Designing a minibinder for 3-dehydroquinate dehydratase

The target is 3-dehydroquinate dehydratase from Carnobacterium: MKIVIINGPNLNFLGTREPEIYGTQTLEEIESKIQKYAETQEVDCSFFQSNSEGELIDRIQQAHMDKADGIVLNPAAYTHYSYAIHDAVKSIMIPTVEVHLSAIHARESFRKESVIASACIGQISGFGPTGYLLAIHALKEVIK

The starting binder has 85 residues: GEDDAEDIVISDEDKDELKKLLSALLPAILPILGYSEEDVKIERDGNRVILRFPDDDDGDDDGPVIILNPNDILISLLARRRRRR

Predicted starting complex, target first:
């Protein structure tokens, strides 16, 4: 089972600035944790991060070419603006779980705030880095 | 009114498949989170299923959440379960 973990803009700065706001774990430390979990689950994970909308779209399309079984996507700020990422995810038909590290404010925020959500099989928010592990398991249940 | 809530029809078969998914998913994720099934609130918002988890800061609805889109999940599950029976 091949799952691609795609992280959007500024996530490469996790843990290096303002740790009182964003926590102390770096993206590299989070990816190491995901890799260790994936190995226990017989999941082959690859990781990608970019600040560029176009590079994120290209990587999503490459998941199709690589015959990936699932995508975990943290679109960061593009959550609210990128219909282009929405269309990329929808077009490749690979099951995709959207992840957010922090809780999203208000119960109705998902209706109004994520333009990507309707292309995904679900969303996981507010669990910090553990959300990536939950997303992998959700994909395993859907794909199996 | 109350009639509207009962007239929102999810078929008995769709309810069963979603219940099977939750029965498989929750035992796997709850130990990772350190929660029991009693800690999880299950809500519906149209066709979406919302799993809400405890938030130590206050008791409002800003806390950790998993949202499932049953239409996409059920399509995938039905395709896979035919192979796996």

Every structure and binding effect described here is computed, with none measured. The site centers on the target's strand G122 to S125, the loop holding F127 and the helix carrying L134, H137, E141 and V142. The binder's helix 1 lies against that helix, its strand 3 pairs with the target's strand, and its helix 2 reaches from target I121 to K144. Mutations always refer to the binder, and the starting design serves as the current lead until a mutant outranks it.

1. What does F53Y/P64F do in the binder's loops? It is expected to hurt badly. In the lead, F53 rests on target F127 and P64 on G126 and F127, but the mutant has no reliable predicted placement. An added hydroxyl or a bulkier ring may be hard to fit around F127.

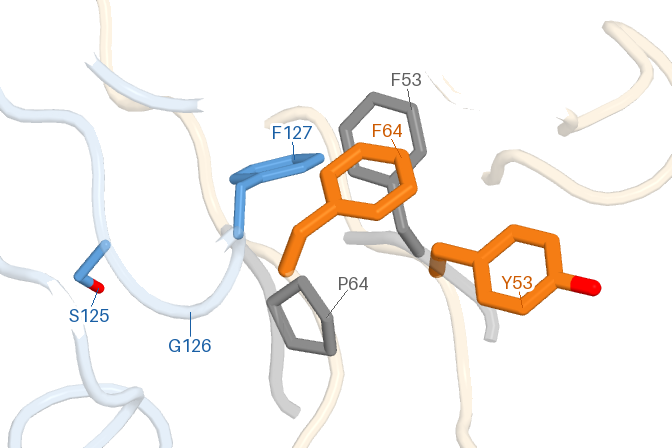
P64F and F53Y near target G126 and F127, with old side chains gray, new ones orange and target residues blue. Only one of the repeated predictions is pictured each time, with dashes for its possible hydrogen bonds; a bond that most other predictions lack is treated as absent in the text.

2. How does V65L/L77T compare, with changes in a loop and helix 2? It ranks about level, so the lead stays. L65 keeps the backbone hydrogen bond to target S125, which needs no particular side chain. The smaller T77 only grazes target V142, and binder D72 and R80 lose contacts too, at no evident net cost.

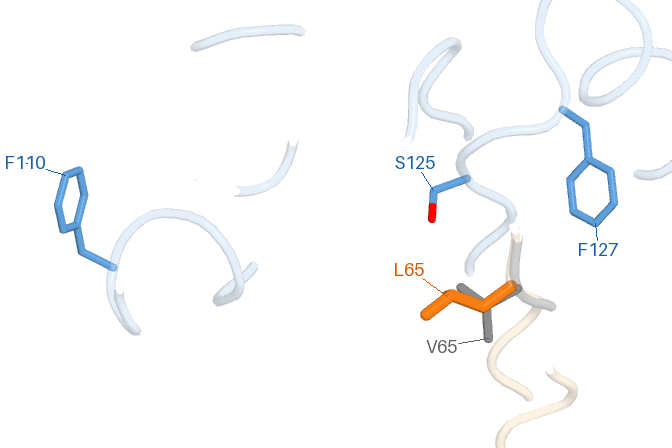
V65L beside target F110, S125 and F127.

3. Where does A28Q/D61E/G63Y/R80P rank? Lower than the lead. Originally A28 touches target H137, D61 forms a salt bridge with R107, G63 brushes A103 and R80 hydrogen-bonds to the I143 backbone. The mutant's placement is uncertain. Proline could both disturb helix 2 and remove that bond, but any of these mutations may contribute.

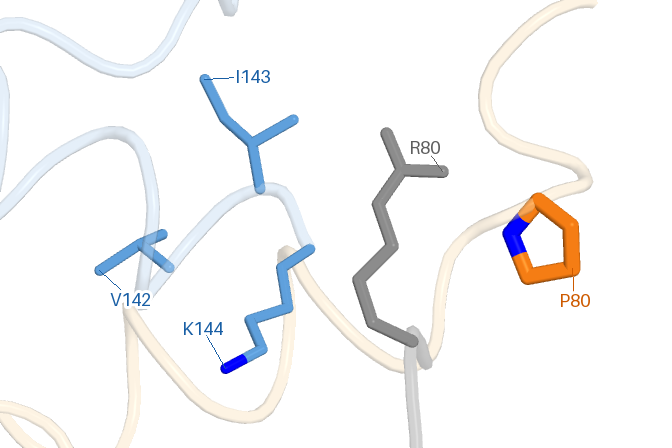
R80P, overlaid on the lead's pose, near target V142, I143 and K144.

4. What comes of A24E/V65I, in helix 1 and a loop? The predicted effect is negative. I65 keeps the bond to target S125 and adds contact with F110. However, E24 puts a negative charge near target E141, which alanine only skimmed, and binder L25 loses target H137. Repulsion between the glutamates is a plausible cause.

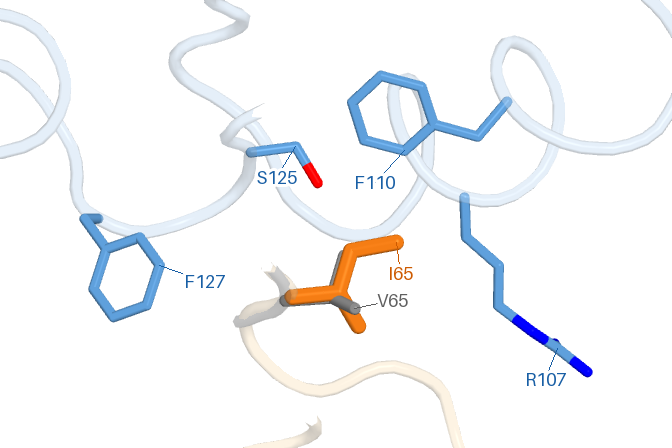
V65I among target R107, F110, S125 and F127.

5. How does L33M/F53Y/V65W/L77K fare? It underperforms severely in silico and cannot be placed with confidence. In the lead, L33 and F53 meet target F127, V65 bonds to S125 and L77 covers V142. Lysine brings charge to a greasy contact and tryptophan adds bulk. F53Y also appears in mutant 1, making it a suspect, though it is never tested alone.

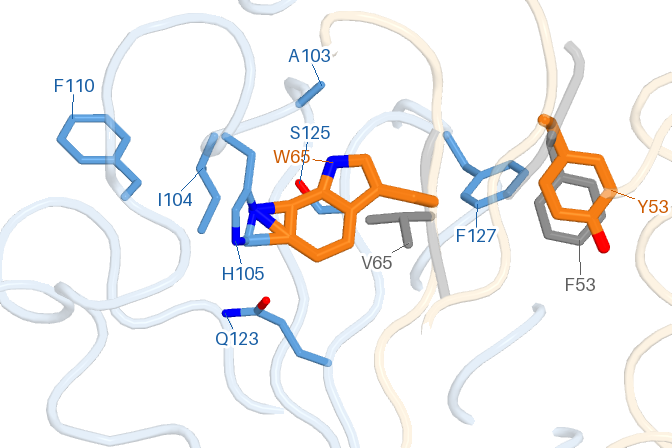
V65W and F53Y near target H105, F110, S125 and F127.

6. What happens with I66W/R80L, in strand 3 and helix 2? The pair is predicted to be very damaging, and no dependable pose emerges. I66 normally nestles against target I124 and F127, where tryptophan may be too large. Leucine also lacks the side-chain donors with which R80 can bond to the target's I143 backbone.

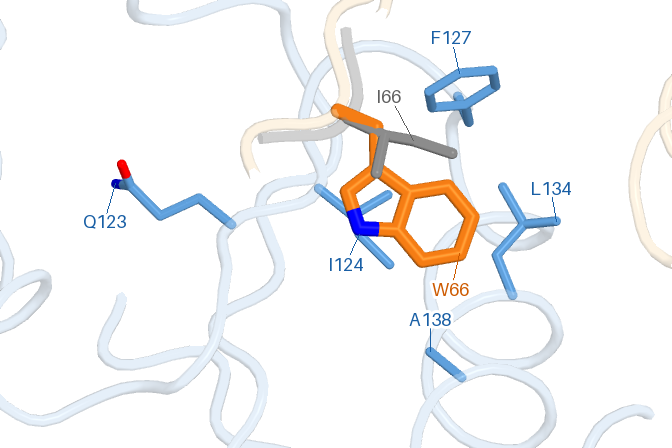
I66W near target I124, F127, L134 and A138.

7. What is the effect of L33A/V65T? It is predicted to be tolerated, with no real gain, and is not kept. A33 still touches target F127 and L134, and T65 retains the backbone bond to S125. Both positions appear to have some latitude, even for a smaller or more polar side chain.

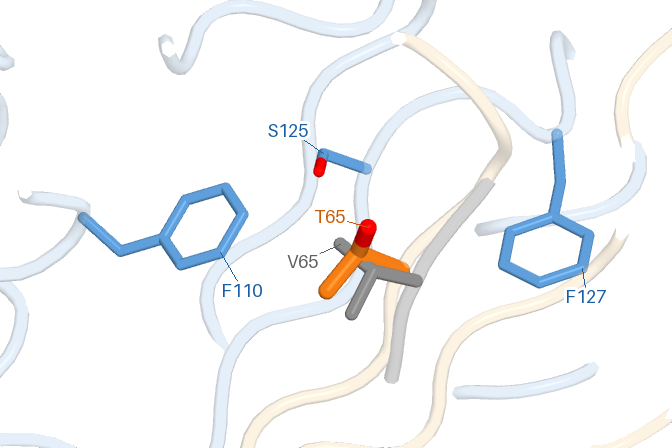
V65T beside target F110, S125 and F127.

8. How does P70T/D72R play out at the start of helix 2? It ranks far higher and becomes the current lead. Position 70 has no lasting target contact either way. D72 touched target I121, while the longer R72 also reaches C120, and binder A24 settles against target E141. Arginine's reach may explain the gain, although removing the proline could also ease the local backbone.

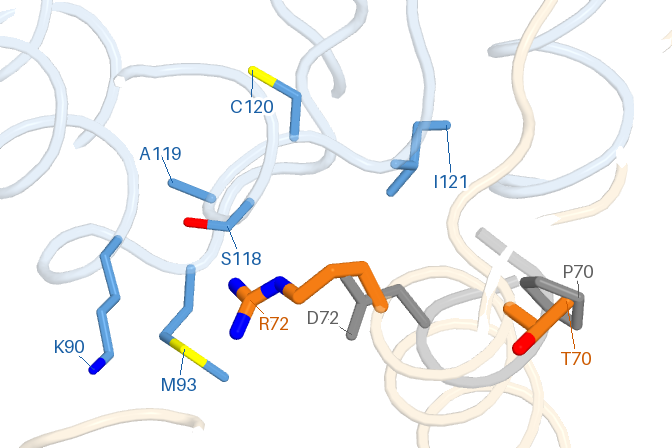
D72R and P70T near target A119, C120 and I121.

9. What does V65P/L68M bring to this lead? The predicted effect is strongly negative, with no trustworthy pose. V65 had touched target H105 and bonded to S125, while L68 only skimmed I121 and G122. Proline restricts the backbone and has no amide hydrogen to donate, but its effect cannot be separated from that of L68M.

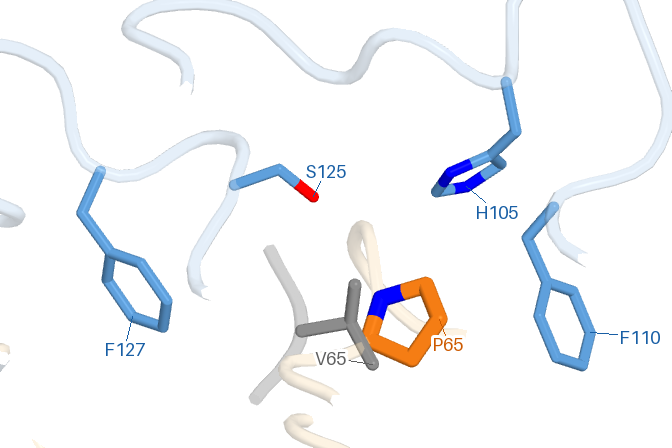
V65P, overlaid on the lead's pose, near target H105, S125 and F127.

10. And L25E/R72V, one mutation in each helix? It ranks far lower. L25 lay against target H137, A138 and E141. E25 gains a hydrogen bond to H137 but loses A138 and sits near the like charge of E141, while binder A24 and A28 lose their contacts. V72 still touches target C120 and I121, so the acid in helix 1 looks the likelier cause.

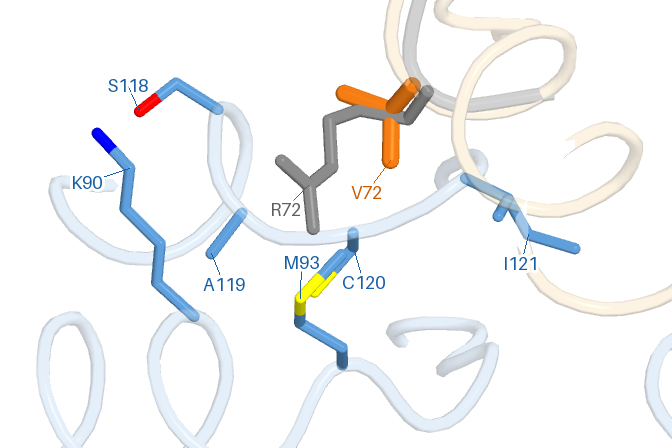
R72V near target A119, C120 and I121.

11. Where does E2Y/D62N/L68R/R72A land? It falls far below the lead in silico, and its position on the target is unresolved. In the lead, E2 has no steady contact, D62 touches target H105 and A106, and L68 is marginal. Alanine probably gives up R72's reach across target C120 and I121, while R68 adds a charge on the pairing strand.

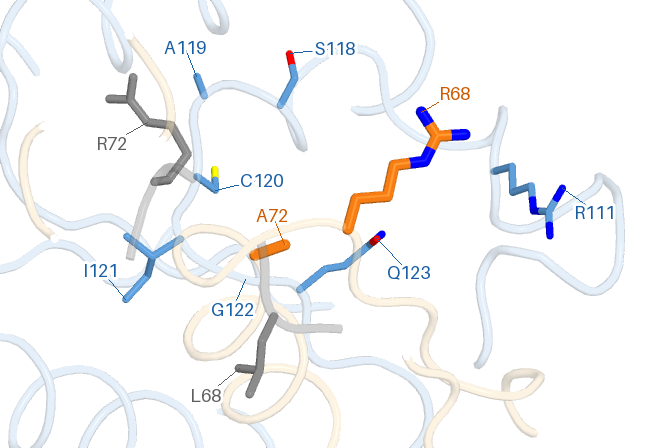
R72A and L68R, overlaid on the lead's pose, near target C120, I121 and G122.

12. What follows from L21F/A24R/V65P/I73L? It is expected to help greatly, and this mutant becomes the current lead. R24 adds a salt bridge to target E141 and a hydrogen bond to its backbone, a charge match that may drive the gain. F21 keeps target E141 and V142, while L73 keeps I121 but loses V142. Binder N69 and R83 gain bonds to the backbones of target S118 and I143, respectively. P65 loses the S125 bond, so that bond seems dispensable here, and the proline shared with mutant 9 is not always harmful.

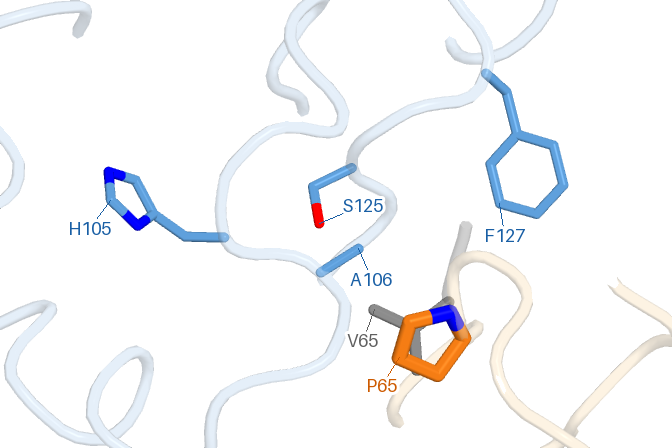
V65P near target H105, A106, S125 and F127.

13. How does the conservative L68I combine with R84Q? The mutant ranks lower. Both positions make only glancing contacts before and after, 68 with target I121 and G122, and 84 around K144. Binder R80 loses target V142 and R83 loses its bond to I143, suggesting an indirect shift of helix 2 that the mutated residues' own contacts do not explain.

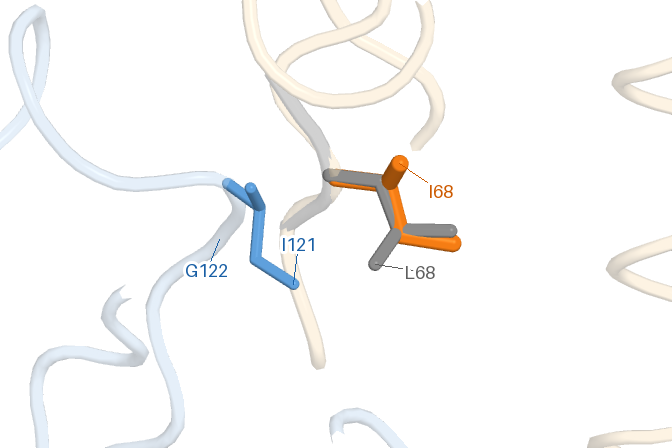
L68I beside target I121 and G122.

14. What about F21E/R24K/I32L/I67Y? It is expected to hurt severely, and no convincing complex is found. F21 had covered target E141 and V142, R24 paired with E141, I32 touched L134 and I67 bonded to the Q123 backbone. Lysine preserves the positive charge, but E21 would put another acid near target E141, a plausible liability among several changes.

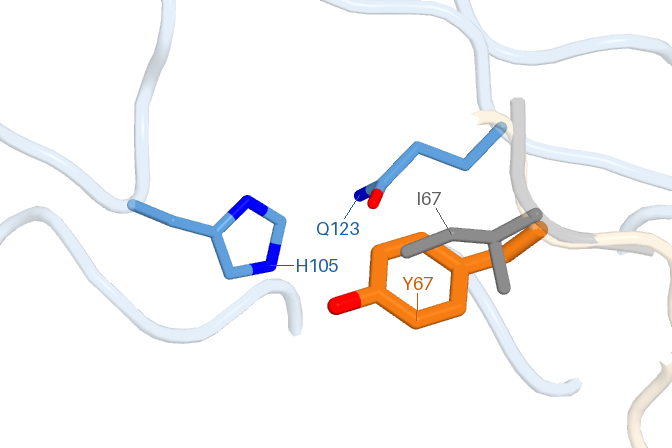
I67Y near target H105 and Q123.

15. What do the aromatic residues of L33Y/R72W do? They are predicted to be highly damaging. W72 keeps target A119, C120 and I121, adding M93 and a hydrogen bond to the A119 backbone. Yet Y33 trades target L134 for T130, binder I32 also loses L134, and R80 and R83 lose contacts. The extra bulk may displace both helices, outweighing the local gains.

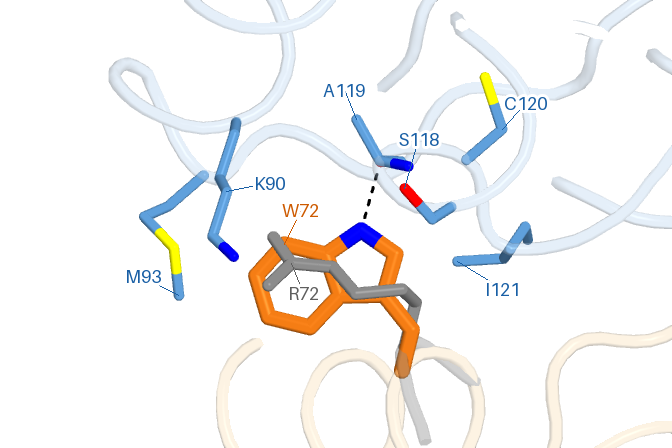
R72W among target M93, A119, C120 and I121.

16. How does P64V/R83V compare with the lead? It underperforms in silico. V64 touches target G126 and F127 just as proline did. V83, however, loses arginine's hydrogen bonds to the backbone of target V142 and I143, and binder R80 lets go of K144. A looser hold at the target's C-terminal end is the likelier explanation.

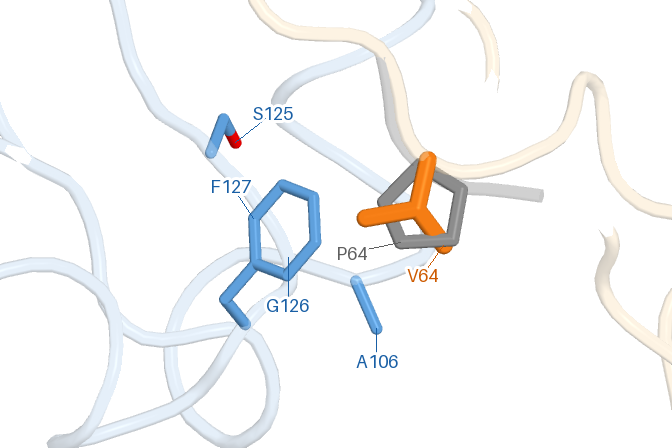
P64V beside target S125, G126 and F127.

17. What is the result of P64W/R80K? The predicted effect is large and negative. W64 keeps target G126 but leaves F127 for A103 and A106. K80 bonds to the target's I143 backbone in place of arginine's bonds to E141 and K144, while binder L77 and R83 lose contacts. Positive charge alone may not replace arginine's broad hydrogen-bonding group, though tryptophan could share the blame.

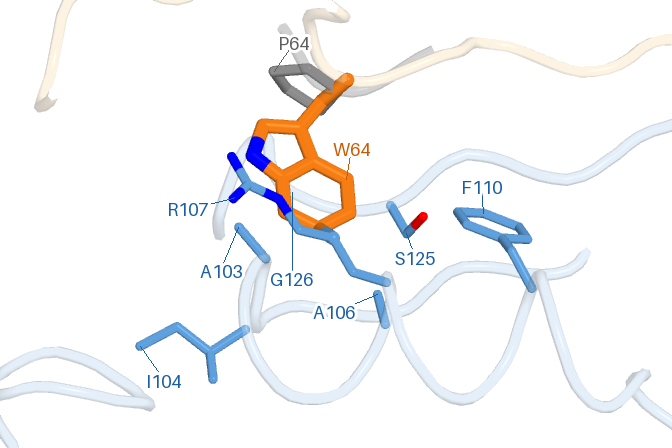
P64W near target A103, A106 and G126.

18. How does E2L/R24E/I66L/R80M turn out? It ranks far below the lead. Position 2 stays clear of the target. E24 turns the salt bridge with target E141 into a like-charge encounter, echoing mutant 4. L66 keeps target I124 but loses F127, and M80 touches I143 without arginine's hydrogen bonds. Each of these losses could contribute.

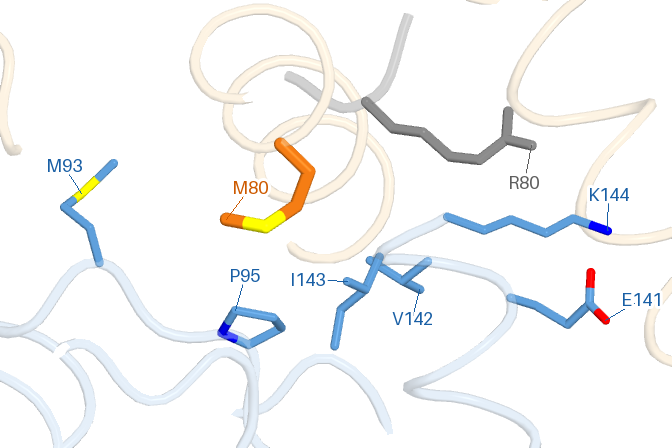
R80M near target E141, V142, I143 and K144.

19. What does K19R/L33A/N69P/I75Y do? It is predicted to be severely damaging. R19 stays away from the target, A33 keeps target F127 and L134, and Y75 gains M93. P69 still touches target I121 but loses asparagine's hydrogen bonds to the backbone of A117, S118, C120 and I121. Since L33A was tolerated in mutant 7, this lost network is the leading suspect.

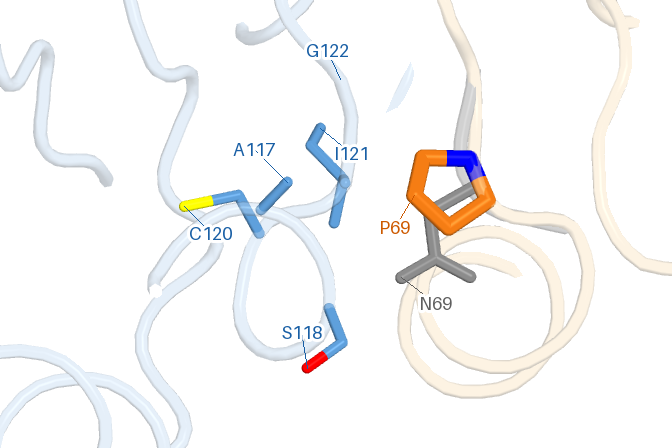
N69P near target A117, S118, C120 and I121.

The best design overall is mutant 12, which ranks far above the start and has a confidently predicted interface. It carries L21F/A24R/V65P/P70T/D72R/I73L: GEDDAEDIVISDEDKDELKKFLSRLLPAILPILGYSEEDVKIERDGNRVILRFPDDDDGDDDGPPIILNTNRLLISLLARRRRRR

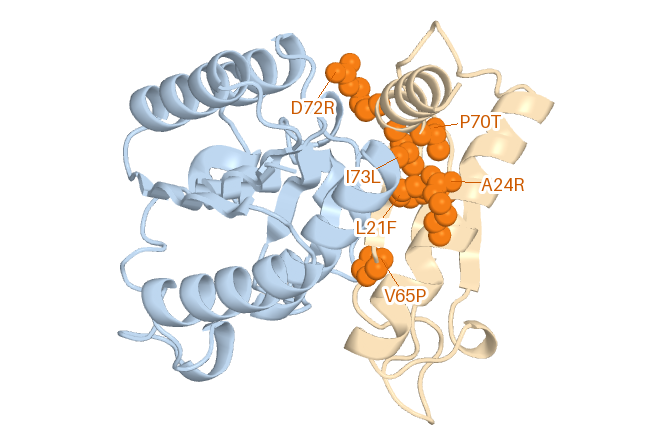
The whole final complex, with the target pale blue, the binder pale orange and side chains that differ from the start as orange spheres.

What does this target want from a binder? With the caution that mutations were always tested in groups, the predictions favor a nonpolar helix face against the target's L134 to V142, supplied by binder F21, L25, A28, I29 and I32. They favor arginine at binder position 24 to pair with target E141, and disfavor acids at 21, 24 and 25. Around target F127, they favor retaining binder F53, P64 and I66, with leucine or alanine at 33, and avoiding bulkier aromatic replacements.

Along the target's strand, the predictions favor backbone pairing through binder I67 and N69, with asparagine's side chain securing the neighboring target loop. Binder position 65 is more permissive. In helix 2, they favor R72 across target A119 to I121, L73 on I121, and R80 and R83 hydrogen-bonding to the target's C-terminal backbone. Substitutions that give up these hydrogen-bond networks are best avoided, even when they add contacts elsewhere.